# Mutations in a minibinder designed against ribonuclease P protein

## The starting design

The starting design is an 81-residue, three-helix minibinder that rests its first two helices on the ribonuclease P protein component from Bacteroidota.

Target sequence: MERPLSAVPDQQFPKRERLTSKKKIEELFKKGSSVYLYPFRLQYLPGPPADDARPEVLFSVSKRYFKRAVDRNLIRRRLREAYRTSRAELLGGVPPAKLPACVAFVYTAKEPLAFDLLKKKLILVWQRMLLQEEPPKSSSK

Starting design: QDPFYEFFRQYSSPKAIEGEDLTPEYYKALHELEEAQEQLAAGEGESPAALRRRIARLRRRIASLRRRKVRLREEIRRENQ

A model of the two together, with the target as the first chain:
Amino acid sequence: MERPLSAVPDQQFPKRERLTSKKKIEELFKKGSSVYLYPFRLQYLPGPPADDARPEVLFSVSKRYFKRAVDRNLIRRRLREAYRTSRAELLGGVPPAKLPACVAFVYTAKEPLAFDLLKKKLILVWQRMLLQEEPPKSSSK
Amino acid sequence: QDPFYEFFRQYSSPKAIEGEDLTPEYYKALHELEEAQEQLAAGEGESPAALRRRIARLRRRIASLRRRKVRLREEIRRENQ
């Protein structure tokens, strides 16, 4: 029997790709690197990911901006769908050594945003993460 | 359930939390600036005069947010000494 289309269950996002370990999440917060592109802060640890070359991922929405759990859950579902439908583009052609081991997508906007914008920005912030290099100390002109 | 924000609250000082409130506003303003600049270049949207005024306002807001973030980081550093 087909599941209702209005629900995006966590089961469509494989368990092994879900970052749930408290120890890993604590390490991610304490030692992770950040990259920003509205509406996302991407917090990540270096790779490679586990044997399957797939990063573990977490989607975070703040209680400070969205008081109701139903609103936060809706946003997280949209973020999961944007990631799931972009995964091939995010991972395609990227050697496992350049992928992060785990990533948190932290939603920083104070309002819901259109899905097409979320997906576009999610791809862009991921690409920015993959291109992250320490800048030279000297300024360029 | 938002375990990342729970760790953030647990391990961050009140001033560090205040500083993280400024970061989303800063990057939102950068996004809006980029949109306005693209509209001006493309000849789309509002009139060029209106877009130039909006760009000027956004540049001032970005500068203000940057100064507030720097000041707050300096205050946090002094408190940790």
């Amino acid at each position: 029997m087909e599941r209702p289309l209005s629900a995006v269950p966590d089961q469509q996002f494989p368990k092994r790709e879900r970052l749930t370990s408290k120890k890993k999440i604590e390490e991610l917060f304490k030692k992770g690197s950040s990259v920003y592109l509205y509406p996302f802060r991407l917090q990540y640890l270096p790779g490679p990911p586990a044997d399957d070359a797939r990063p573990e991922v977490l989607f975070s929405v703040s209680k400070r901006y969205f008081k109701r759990a139903v609103d936060r859950n809706l946003i997280r579902r949209r973020l999961r769908e944007a990631y799931r439908t972009s995964r091939a583009e995010l991972l395609g052609g990227v050697p496992p050594a350049k992928l992060p081991a785990c990533v948190a997508f932290v939603y920083t906007a104070k309002e819901p945003l259109a899905f097409d914008l979320l997906k576009k920005k999610l791809i862009l912030v991921w690409q920015r993460m993959l291109l992250q290099e320490e800048p030279p100390k000297s300024s360029s002109k | 359930q938002d375990p990342f924000y729970e760790f953030f609250r647990q391990y961050s000082s009140p001033k560090a939390i205040e500083g993280e409130d400024l970061t989303p506003e800063y990057y939102k303003a950068l996004h809006e600036l980029e949109e306005a600049q693209e509209q001006l270049a493309a000849g789309e949207g509002e009139s060029p005069a209106a877009l130039r005024r909006r760009i000027a306002r956004l540049r001032r807001r970005i500068a203000s947010l940057r100064r507030r973030k720097v000041r707050l980081r300096e205050e946090i550093r002094r408190e940790n000494q």

Binder helix 1 lays aromatic side chains across a target helix bearing Ile25 and Phe29 and the neighbouring strands. Helix 2 runs past the target's Tyr36, Tyr38 and Thr108 and forms salt bridges along the way. All structures and binding outcomes described here come from computation, not measurement. Each trial mutates the binder and is compared with the parent sequence, the best design up to that point.

## Helix 1 and the beginning of helix 2

Trial 1 is F4R/Y11R. Binder Phe4 packs against target Phe29, Arg41, Gln43 and Val106, while Tyr11 lies on target Phe29 and Lys30 and hydrogen-bonds to Glu26. The variant is predicted to bind less tightly than the parent sequence. It cannot be placed reliably, so its contacts are unknown. Trading rings for charges probably suits this partly hydrophobic surface poorly, though the trial cannot separate the two mutations.

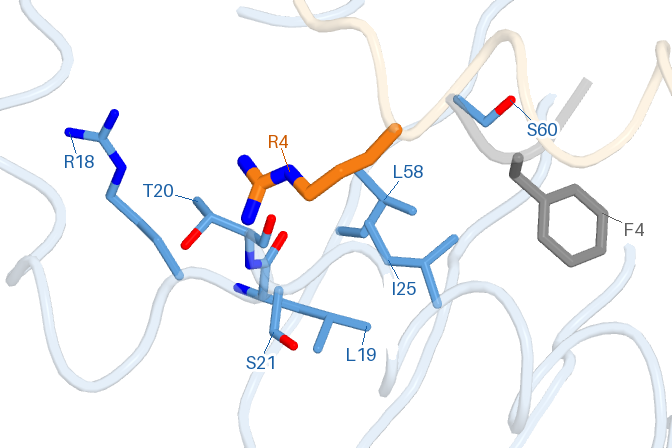
F4R, with the variant laid onto the parent's pose near target Ile25, Leu58 and Ser60; the old side chain is gray, the new one orange and target residues blue. These views use one predicted model apiece and draw its polar contacts as dashes; the text goes by what most predictions agree on, which may be fewer bonds.

Trial 2, E20K, reverses the charge of a glutamate that forms a salt bridge with target Arg41. The computed verdict is reduced binding. No dependable pose emerges, but a lysine here would likely turn attraction to the arginine into repulsion.

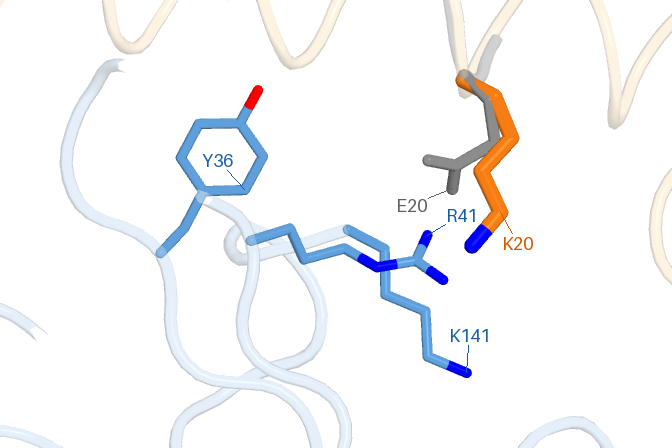
E20K with target Tyr36 and Arg41.

Trial 3 is P3A/I17T. Binder Pro3 rests on target Ile25, and Ile17 only grazes target Arg64. The modelled interaction suffers, and the binder's position becomes uncertain. Both mutations remove nonpolar surface, which may explain the loss, but either could be responsible.

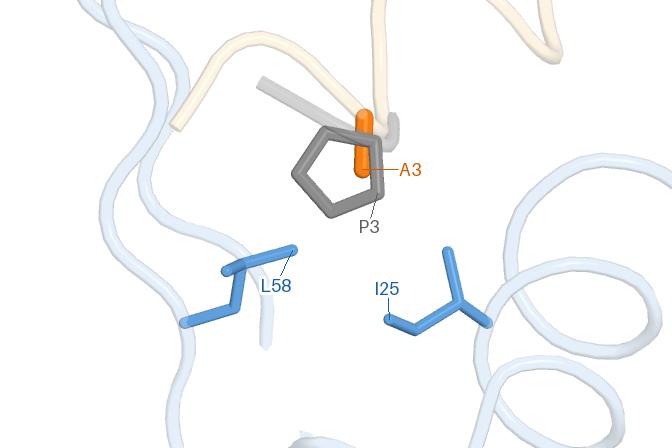
P3A with target Ile25 and Leu58.

Trial 4, E6D, shortens a helix 1 glutamate that has no lasting contact with the target. The variant is expected to bind about as well as the parent sequence and is not kept. Asp6 also stays clear of the target and retains the charge. Binder Phe4 loses its contact with target Arg41, and binder Asp21 its hydrogen bond to target Tyr65, at no apparent cost.

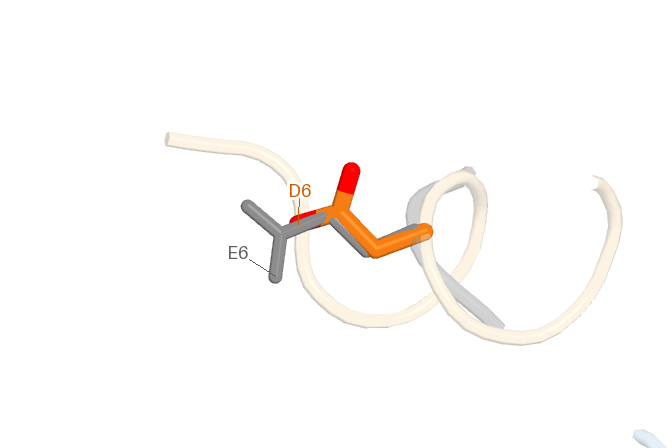
E6D, with no target residue close enough to be drawn.

Trial 5 is D2N/Y5F. Binder Asp2 packs on target Ser60 and Val61, hydrogen-bonding to the serine and the valine's backbone, while Tyr5 lies against target Ser62 and Val106. The prediction is reduced binding, with no trustworthy pose. These conservative mutations remove a charge and a hydroxyl, so at least one of those polar features probably matters.

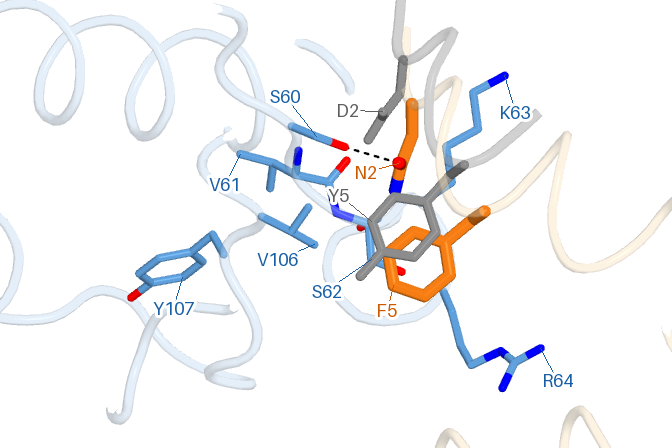
D2N/Y5F with target residues Ser60 to Arg64, Val106 and Tyr107.

## Helix 3 and the middle of helix 2

Trial 6, V70A, trims a helix 3 valine that does not engage the target. The computed interaction is essentially unaffected, and the parent sequence stays. Ala70 makes no steady contact either, as befits a position outside the interface.

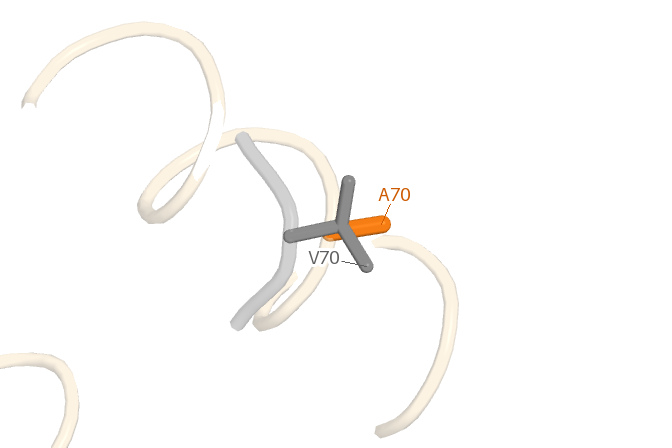
V70A, with no target residue near enough to show.

Trial 7, H31Y, replaces a histidine that packs on target Tyr38 and hydrogen-bonds to target Lys121. In the model the variant binds about as well as the parent sequence, which is retained. Tyr31 packs against both residues without the hydrogen bond, suggesting that either ring can serve. Also lost are the hydrogen bond from binder Tyr11 to target Glu26 and the salt bridge from binder Lys28 to target Glu111.

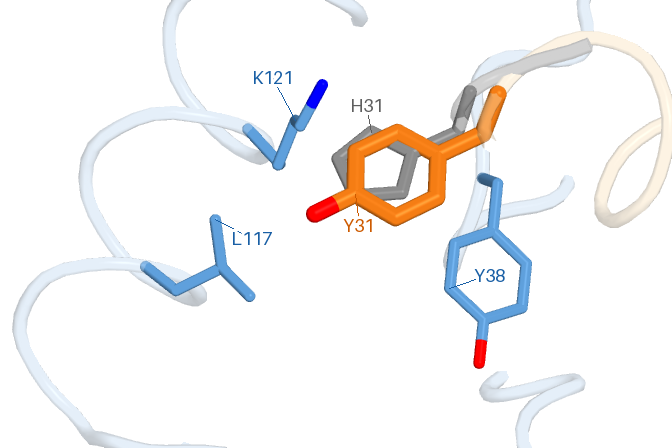
H31Y with target Tyr38, Leu117 and Lys121.

Trial 8, E25R, reverses the charge of a glutamate paired with target Lys110. The predicted verdict is unchanged binding, and the mutation is dropped. Arg25 only brushes the lysine, and binder Phe4 again loses touch with target Arg41. Unlike the salt bridge at position 20, this one seems dispensable, perhaps because the side chains can turn away into solvent.

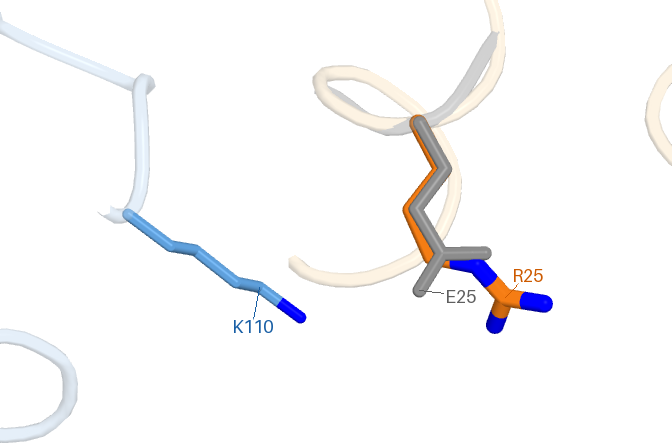
E25R with target Lys110.

## The N-terminus and the aromatic contacts

Trial 9 makes F4R alone, removing the ring that sits among target Phe29, Arg41, Gln43 and Val106. The predicted interaction suffers, and the pose is again unreliable. This mutation is therefore harmful in the model even without Y11R. Arginine probably fits the nonpolar surface poorly while bringing positive charge near target Arg41.

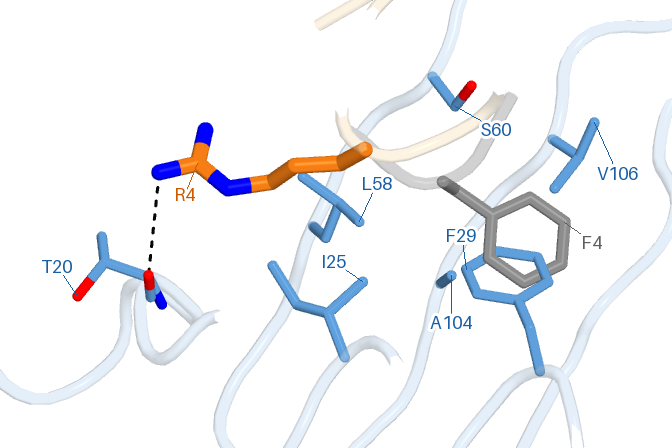
F4R with target Ile25, Phe29, Leu58, Ser60, Ala104 and Val106.

Trial 10 is Y11D/K28H. Binder Tyr11 contacts target Glu26, Phe29 and Lys30, while Lys28 packs on target Tyr38 and pairs with Glu111. The variant is expected to bind far less tightly than the parent sequence and has no well-defined pose. Aspartate would remove a ring and place negative charge near Glu26, and histidine may not reproduce the lysine's packing. Their separate effects are unknown.

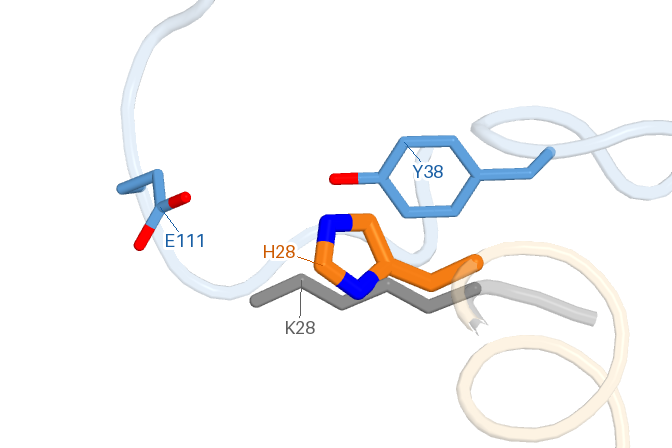
K28H, with the variant laid onto the parent's pose beside target Tyr38 and Glu111.

Trial 11, Q1L, changes the terminal glutamine, which just reaches target Arg76. The modelled verdict is unchanged binding, so the parent sequence stands. Leu1 touches the arginine as lightly, and its hydrophobic side chain apparently finds little to bury against.

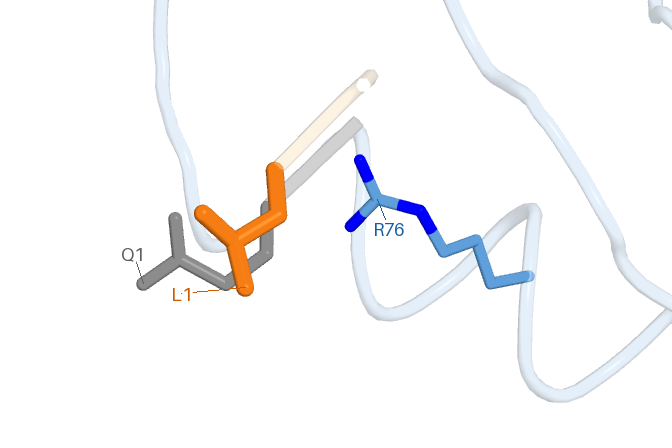
Q1L with target Arg76.

Trial 12 is F8I/E20T. Binder Phe8 packs on target Phe29, and Glu20 forms the salt bridge to target Arg41. The computed interaction suffers, leaving the placement in doubt. Losing the salt bridge would be consistent with E20K, but losing the aromatic contact could equally account for the result.

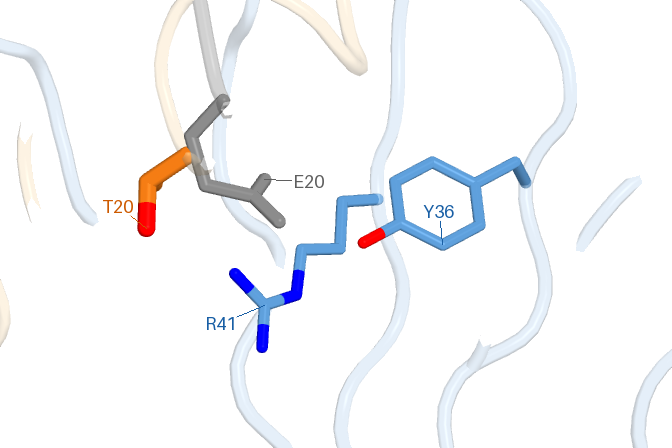
E20T with target Tyr36 and Arg41.

## Positions 6, 18 and 24

Trial 13, P24L, replaces a helix 2 proline that packs on target Thr108. The variant is predicted to bind far more tightly and becomes the parent sequence. Leu24 keeps that contact and reaches target Tyr36, while binder Glu20 gains packing on target Tyr36 and Arg41. The links from binder Asp21 to target Tyr65 and from binder Lys28 to target Glu111 disappear. Leucine's longer reach probably helps, as may restoring the backbone NH that proline denies the helix.

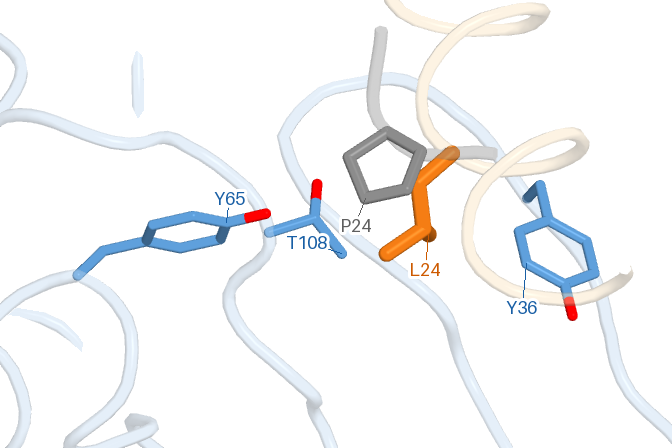
P24L with target Tyr36, Tyr65 and Thr108.

Trial 14, E6D/E18R, changes two glutamates, neither in steady contact with the target. The computed verdict is improved binding, and both mutations join P24L in the parent sequence. Neither new residue engages the target, although binder Phe4 gains packing on target Ile25. The contacts offer no clear explanation. E6D alone made little difference in the starting design, but E18R is not tested separately and cannot be given the credit.

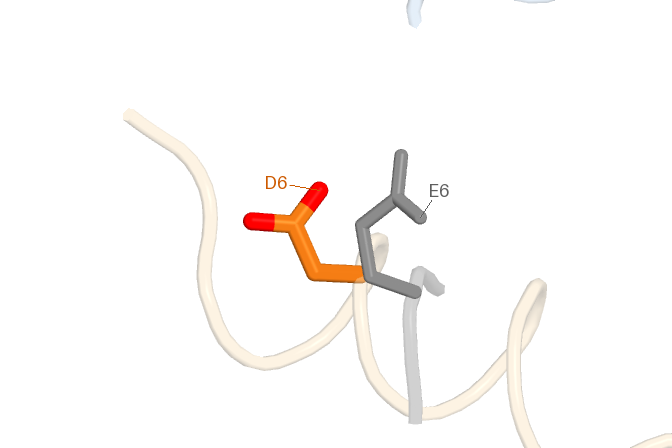
E6D, with no target residue within drawing distance.

Trial 15, L24N, puts a polar amide in place of the leucine lying on target Tyr36 and Thr108. The modelled interaction benefits, and the variant becomes the parent sequence. Asn24 gives up Tyr36, keeps Thr108 and hydrogen-bonds to target Tyr65. In helix 1, Phe4 gains target Leu58 and Phe8 gains target Arg64. The new hydrogen bond and a closer seating of helix 1 plausibly outweigh the lost packing.

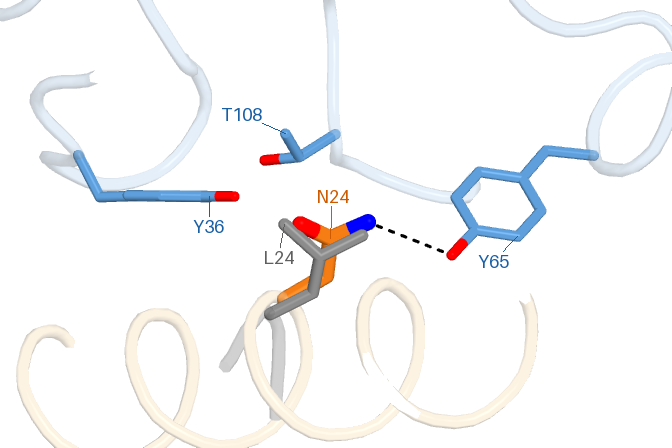
L24N with target Tyr36, Tyr65 and Thr108.

Trial 16, N24P, restores proline where asparagine contacts target Tyr65 and Thr108. The variant is expected to bind far less tightly than the parent sequence and is discarded. Pro24 retains only Thr108. Binder Tyr5, Phe8 and Glu20 lose packing on target Lys63, Arg64 and Tyr36, respectively. Binder Phe7 gains target Lys22 and binder Glu25 pairs with target Lys110, without making up the difference. Proline probably distorts the helix or falls short of the tyrosines that leucine and asparagine reach.

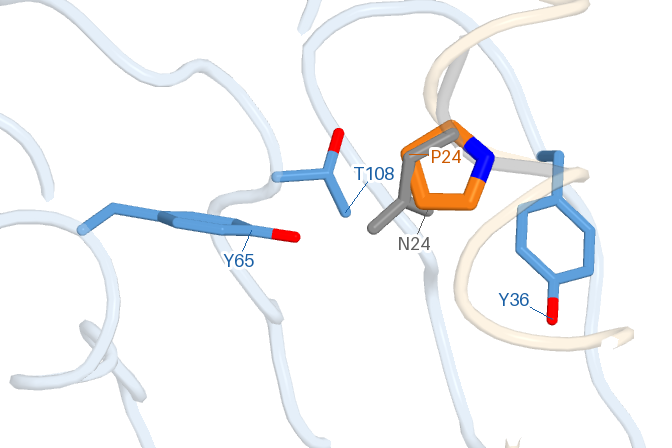
N24P with target Tyr36, Tyr65 and Thr108.

## The final design and the target's preferences

The best design comes from trial 15 and carries E6D/E18R/P24N relative to the start. It is predicted to bind far better than the starting design, with a confidently modelled interface.

Final design: QDPFYDFFRQYSSPKAIRGEDLTNEYYKALHELEEAQEQLAAGEGESPAALRRRIARLRRRIASLRRRKVRLREEIRRENQ

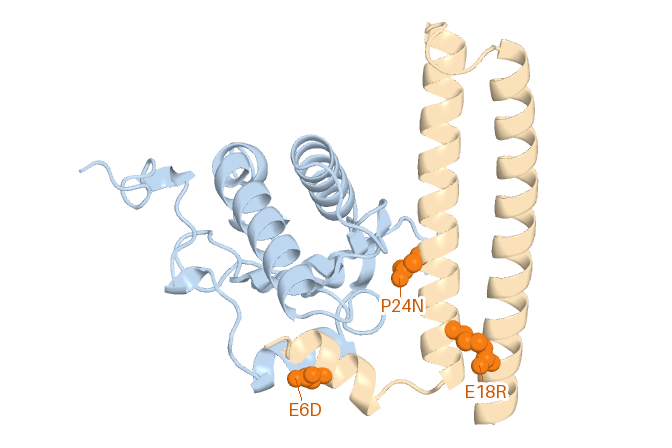
The final complex, with the target pale blue, the binder pale orange and side chains that differ from the start shown as orange spheres.

The predictions favor an aromatic face on binder helix 1. Phe4 sits among target Ile25, Leu28, Phe29, Leu58, Ala104 and Val106, and Phe7, Phe8 and Tyr11 also cover target Phe29. Binder Asp2, Pro3 and Tyr5 are worth retaining too, although of these helix 1 and terminal contacts only Phe4 is tested alone.

On helix 2, the predictions favor an acid at position 20 facing target Arg41, and a side chain at position 24 that reaches a target tyrosine, with asparagine ahead of leucine. Position 31 accepts histidine or tyrosine against target Tyr38. Binder Asp21, paired with target Arg64, and Tyr27, resting on target Tyr36, contribute contacts but remain untested. Positions 1, 6, 25 and 70 tolerate the mutations tried. The clearest things to avoid, according to the predictions, are arginine at position 4, lysine at position 20 and proline at position 24.